Designing a minibinder against an Arm DNA-binding domain

The target was an Arm DNA-binding domain-containing protein from Bacteroidaceae, possibly just one domain of it. Its site combined a largely hydrophobic surface, where a helix met several strands, with lysine-bearing loops nearby.

Target sequence: MKSTFSVIYYLKRQVVKKDGTVPVMGRITVDGSQTQFSCKLTVDPKLWDTKGGRVTGRSTAALETNRMLDKMRVRINKHYQEIMERDNS

Starting binder, 88 residues: GLKKILKKLQEFAIILAYLDEIKKIDEAVKKGKSKKEVRKTMKKEGEILFKEYKDSGDDTFDVDEFLKAAEAHYDEAVKELEEEKKNQ

Computed backbone of the complex, before any changes:
Amino acid sequence: MKSTFSVIYYLKRQVVKKDGTVPVMGRITVDGSQTQFSCKLTVDPKLWDTKGGRVTGRSTAALETNRMLDKMRVRINKHYQEIMERDNS
Amino acid sequence: GLKKILKKLQEFAIILAYLDEIKKIDEAVKKGKSKKEVRKTMKKEGEILFKEYKDSGDDTFDVDEFLKAAEAHYDEAVKELEEEKKNQ
């Protein structure tokens, strides 16, 4: 049976920086257990799509932020696969 | 187990946001610097980052988490270097 794995993004709305933006957090879930990390990214909370875990709109800033989030998810997933290969070898 | 896998993934995810620090660690490993030397350098950088986050009103930076992530990256970089030497 294959282990489950996901990465989602959410805002830490308790923190509002001086420019009005809010930090983006990541949550990694494996087989029902989870951990969190800071993405070192901030966004305008009015533009955040909570269900999608991404920034809305077509501005350069929005597109770049979403590209960085996608890259993070891909790299973390790749690292998970590498860990699972080592542990199963 | 599962908690160990999650810790490895968290450490990997934390350091991904710090490309300059990754590069510095990789260079230090190539120069033969010890883990203790690298941790000392990263602690200084982590304290600078902590102040920057705090001054901006952002409490999402944890120096201890950053240092653990940096040390985990150091260990992976050493493994990669040793594997490269085997293939030469």

All the structures and outcomes here were computational predictions, and none was tested experimentally.

At the outset, the binder's first helix lay against the target's strands and helix, while an acidic binder loop reached the target's Lys12 and Lys17. Each variant carried mutations in the binder and was compared with the parent sequence, the best design up to that point.

When I5L, L16I and Y18D were introduced, predicted binding was greatly weakened, and the binder could not be placed reliably. Ile5 had rested on the target's Tyr80 and Ile83, Leu16 on its Arg75, and Tyr18 on its Lys40. Altered branching or the lost ring could have been responsible.

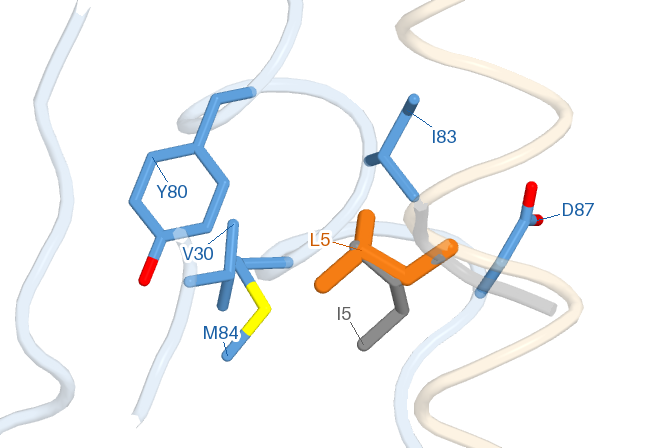
I5L near the target's Tyr80 and Ile83, with the old side chain gray, the new one orange and target residues blue. In every panel, a dashed line is a polar contact in that particular model; only those that persist from model to model count as bonds in the text.

Carrying L9I, F12M and D58M, the binder was probably far weaker, with no dependable position. Leu9 had nestled among the target's Ile28, His79, Tyr80 and Ile83, Phe12 had covered its Arg75, Ile76 and His79, and Asp58 had formed a salt bridge with its Lys17. Packing and charge pairing may both have suffered.

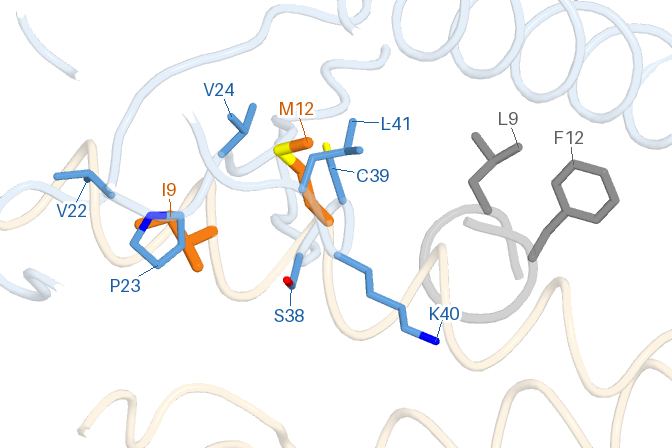
F12M and L9I, laid onto the earlier design's pose, with target residues including Pro23, Ser38 and Lys40.

The variant with F12Y, A17T and E76Q was predicted to destabilize binding severely, and its placement was uncertain. It added a hydroxyl to the binder's Phe12, enlarged Ala17 beside the target's Lys40, and removed the charge that paired Glu76 with the target's Arg86. Their effects could not be separated.

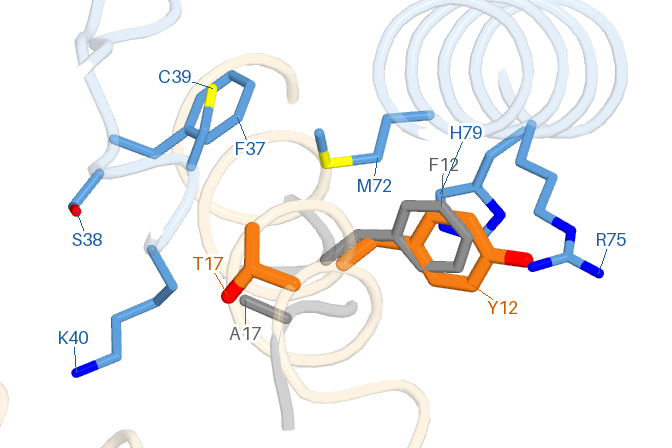
A17T and F12Y, with the target's Lys40, Arg75 and His79.

Predicted binding under I5V and L9K was badly impaired, and no convincing complex emerged. Valine shortened the side chain facing the target's Tyr80 and Ile83, while lysine put a charge into Leu9's largely hydrophobic seat, where burying it would probably be costly.

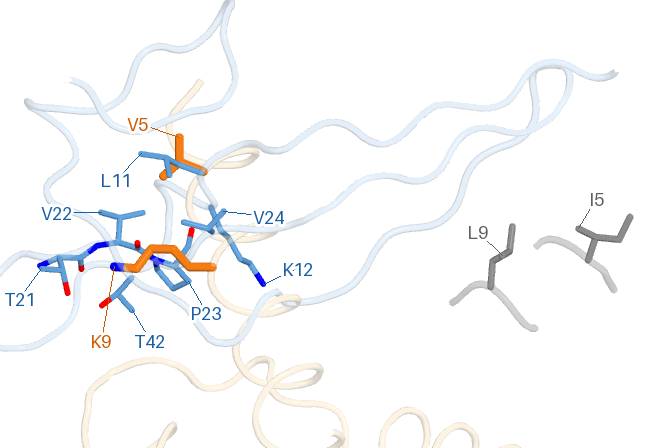
L9K and I5V, laid onto the earlier design's pose, with target residues including Leu11, Lys12 and Pro23.

When Y18F and E76M were introduced, predicted binding improved. The binder's Phe18 lay against the target's Lys40, as tyrosine had, so that contact needed no hydroxyl. Met76 gave up the salt bridge to the target's Arg86 and only grazed its His79. The contacts did not explain the gain, but this variant became the parent sequence.

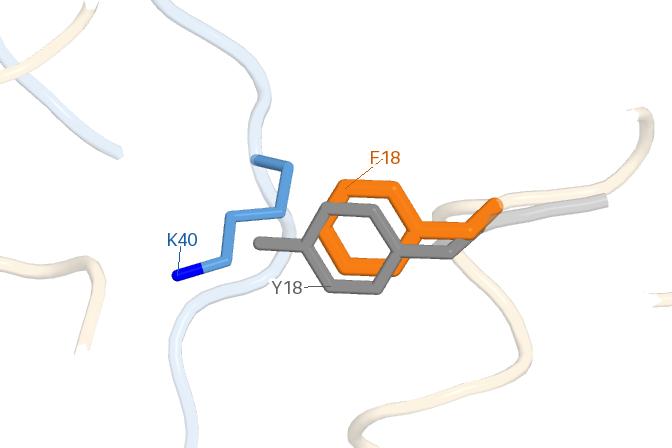
Y18F beside the target's Lys40.

Carrying L6F, D58S and K79I, the binder was probably much weaker, and its position became unclear. Leu6 had fitted against the target's Val30, Ser33, Gln34 and Thr35, where a ring may have been too bulky. Ser58 lacked the charge to pair with the target's Lys17. Removing the binder's Lys79, which had sat near the like-charged Arg86 of the target, did not rescue the combination.

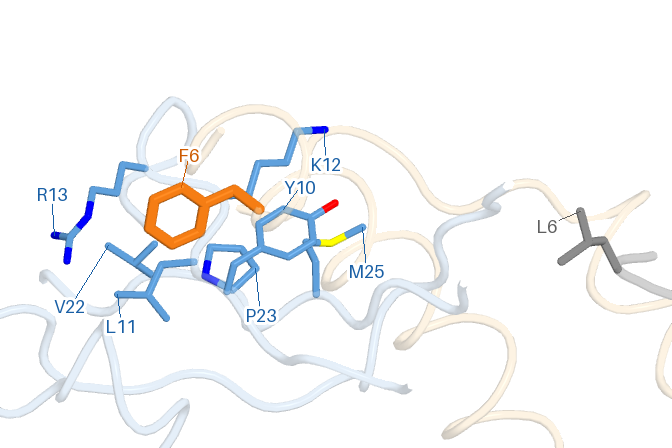
L6F, laid onto the earlier design's pose, with target residues including Tyr10, Lys12 and Met25.

The pairing of L9A and A17L was predicted to be strongly destabilizing, leaving no trustworthy binding mode. Alanine could have left a cavity between the target's Ile28 and its helix, while leucine may have crowded the space by its Lys40.

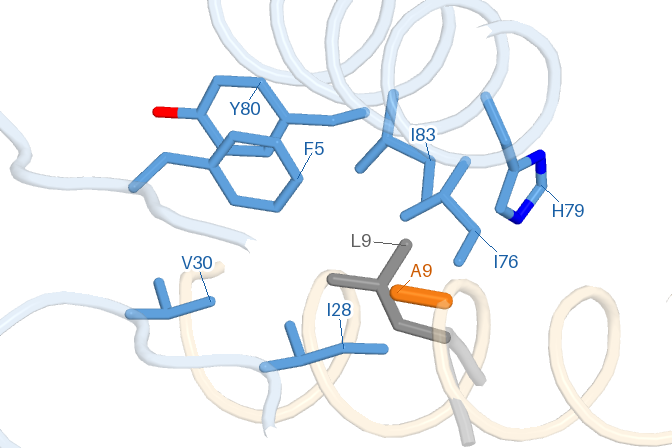
L9A among the target's Ile28, His79, Tyr80 and Ile83.

Modelled binding under L6I, A17R and F18Y was heavily impaired, again without a reliable placement. Isoleucine changed the shape presented to the target's strands, and arginine brought bulk and positive charge toward its Lys40. Tyrosine seemed a less likely cause, since the starting binder had accommodated it.

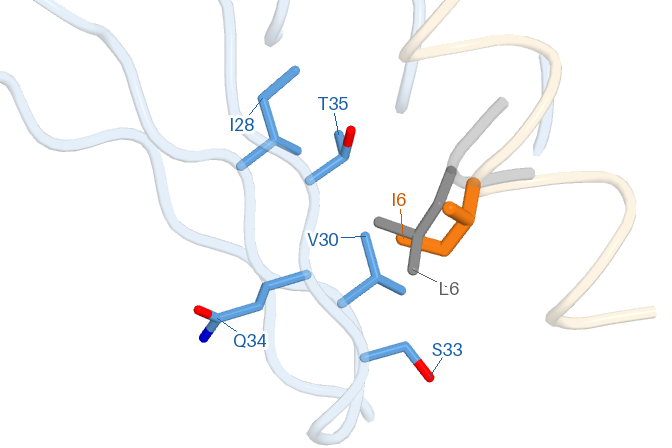
L6I with the target's Val30, Ser33, Gln34 and Thr35.

When L19A and D59K were introduced, predicted binding was weakened. Neither residue at binder position 19 held a lasting contact. Reversing the charge of Asp59, however, removed its salt bridge to the target's Lys12. Nearby, Asp58 stopped packing against the target's Lys17 and Thr60 lost its hydrogen bond to the target's Ser38, suggesting that the loop had loosened.

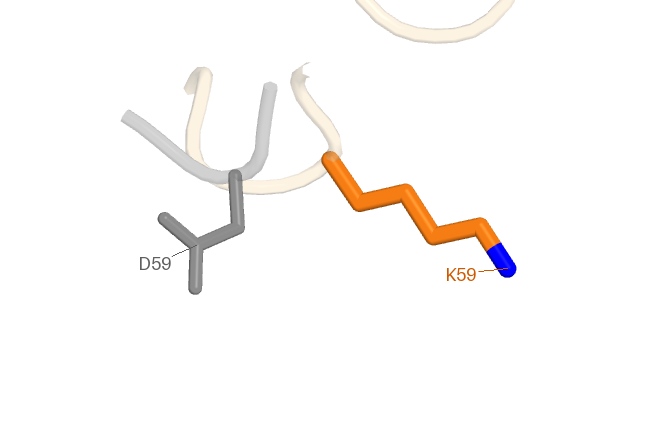
D59K, with the old binder laid onto the new pose and no target residue close enough to draw.

Carrying K8R and F18Y, the binder was probably about as strong as the parent sequence. Arg8 kept lysine's contact with the target's Ile83 and added a salt bridge to its Asp87, while Tyr18 still leaned on its Lys40. The new bridge brought no evident net gain, and neither mutation was kept.

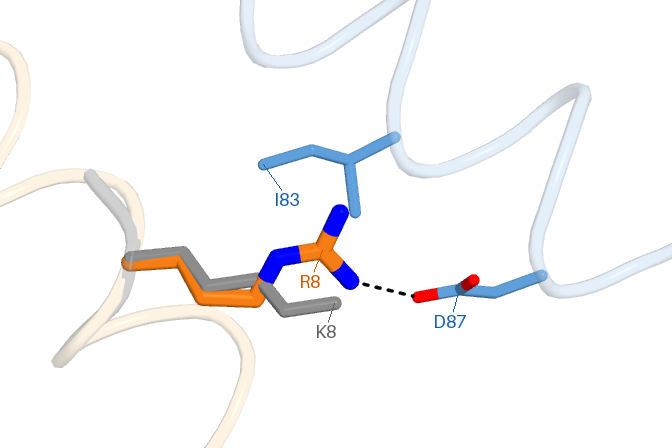
K8R with the target's Ile83 and Asp87.

The variant with Q10E and K79V was predicted to destabilize binding sharply, and it could not be positioned with confidence. Gln10 had hydrogen-bonded to the target's Thr35 and to the backbone of its Gln36. Glutamate lacks the amide's hydrogen-bond donor, which may have mattered, although the binder's Lys79, near the target's Arg86, changed too.

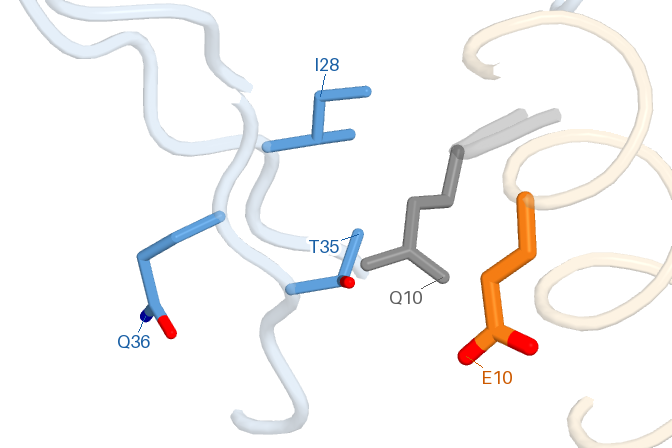
Q10E with the target's Ile28, Thr35 and Gln36.

Predicted binding under L6A and L16V was greatly impaired, and the arrangement of the complex was uncertain. Both mutations shortened leucines, one facing the target's Val30 and neighboring strand, the other its Arg75. Lost packing was a plausible cause, and valine is also less suited to a helix.

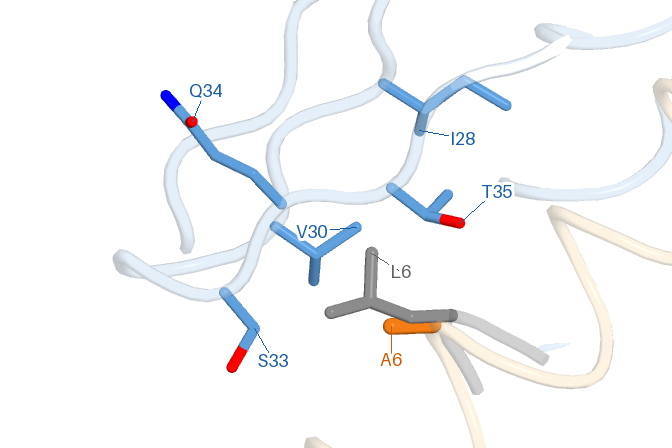
L6A with the target's Val30, Ser33, Gln34 and Thr35.

When A13G and S56D were introduced, modelled binding was much weakened, with no well-defined fit. Glycine removed the methyl group touching the target's Phe37 and Ile76 and may have loosened the binder's helix. Aspartate replaced a serine that had hydrogen-bonded to the target's Lys17, and its complementary charge did not save the variant.

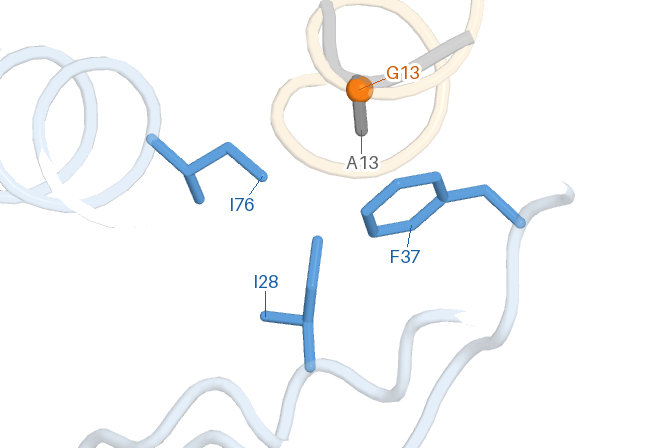
A13G with the target's Ile28, Phe37 and Ile76.

Carrying A17V and D59Q, the binder was probably far weaker. Val17 still met the target's Lys40 and also reached its Cys39, but neutral Gln59 lost the salt bridge to its Lys12. That loss, or strain from a branched residue in the binder's helix, may have outweighed the added contact.

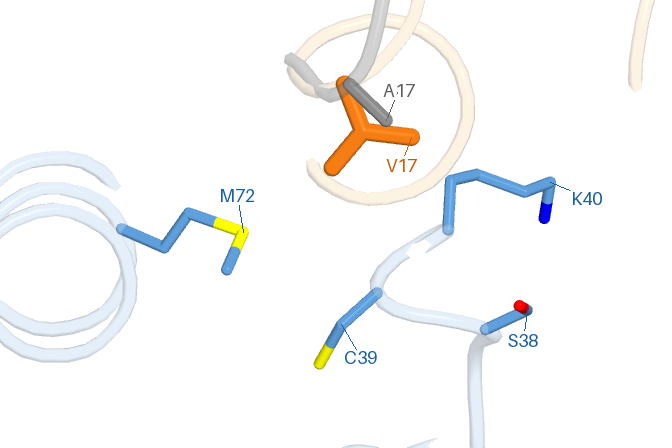
A17V with the target's Ser38, Cys39, Lys40 and Met72.

The combination of F12Y and L19G was predicted to stabilize binding. Tyr12 kept the ring's contacts with the target's Arg75, Ile76 and His79, and Gly19, like leucine, made no sustained contact. Around it, the binder's Ala17 shifted from the target's Lys40 to Cys39, Phe18 reached the target's Ser38, and Glu21 formed a salt bridge with the target's Lys40. The binder's Lys79 no longer sat close to the target's Arg86, though Thr60 lost its hydrogen bond to the target's Ser38.

Glycine's flexibility may have allowed this rearrangement, but neither mutation was tried alone. F12Y had appeared in a much poorer variant earlier, so its partners or background evidently mattered. This became the parent sequence.

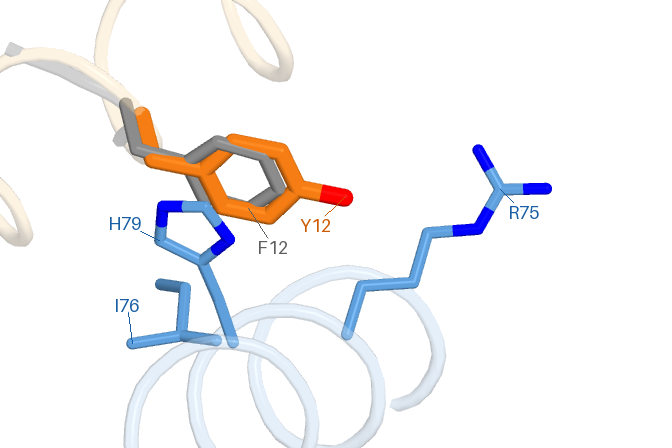
F12Y against the target's Arg75, Ile76 and His79.

Predicted binding under I25V, E45V and M76Q was improved, and all three were kept. None of these positions touched the target consistently before or after, although the binder's Leu6 now also reached the target's Ile28. The effect may have been indirect, and the contacts left it largely unexplained.

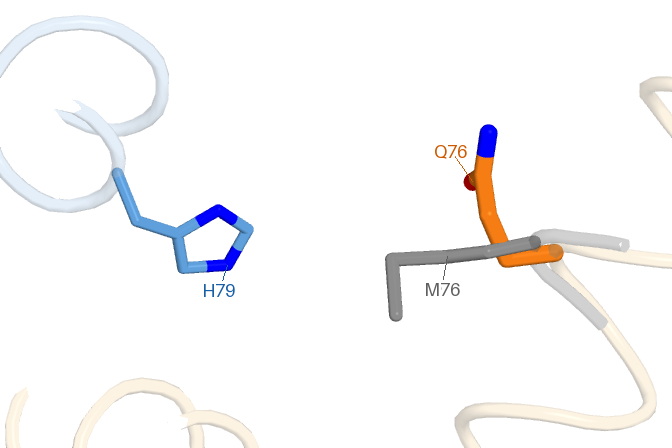
M76Q with the target's His79.

That variant was the best overall. It differed from the start by F12Y, Y18F, L19G, I25V, E45V and E76Q, and it was predicted to bind far better, with a confidently modelled interface.

Final binder: GLKKILKKLQEYAIILAFGDEIKKVDEAVKKGKSKKEVRKTMKKVGEILFKEYKDSGDDTFDVDEFLKAAEAHYDQAVKELEEEKKNQ

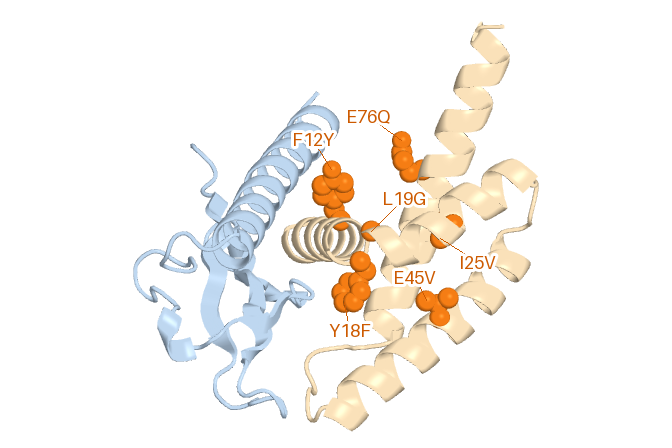
The final complex, with the target pale blue, the binder pale orange and side chains that differ from the start as orange spheres.

So what did this target want? Because mutations came in groups, the preferences at single positions remained inferences. The predictions favored a hydrophobic face on the binder's first helix: Leu2 and Leu6 against the target's strands, Ile5 on its Tyr80, Leu9 between its strands and helix, and Leu16 on its Met72 and Arg75. They also favored aromatic rings at binder positions 12 and 18, small alanines at 13 and 17, and Gln10 to hydrogen-bond with the target's Thr35 and Gln36 backbone.

Around that core, the predictions favored the binder's acidic Glu21, Asp58 and Asp59, facing the target's Lys40, Lys17 and Lys12 respectively. The binder's Ser56 supplied a hydrogen bond to the target's Lys17, and Thr60 lay against the target's Pro23 and Met25. They argued against resizing, rebranching or charging the helix's aliphatic residues, enlarging Ala17, or removing the loop's negative charges. The predicted gains came in variants that preserved that core, exchanging only similar rings and changing residues at or beyond its edge.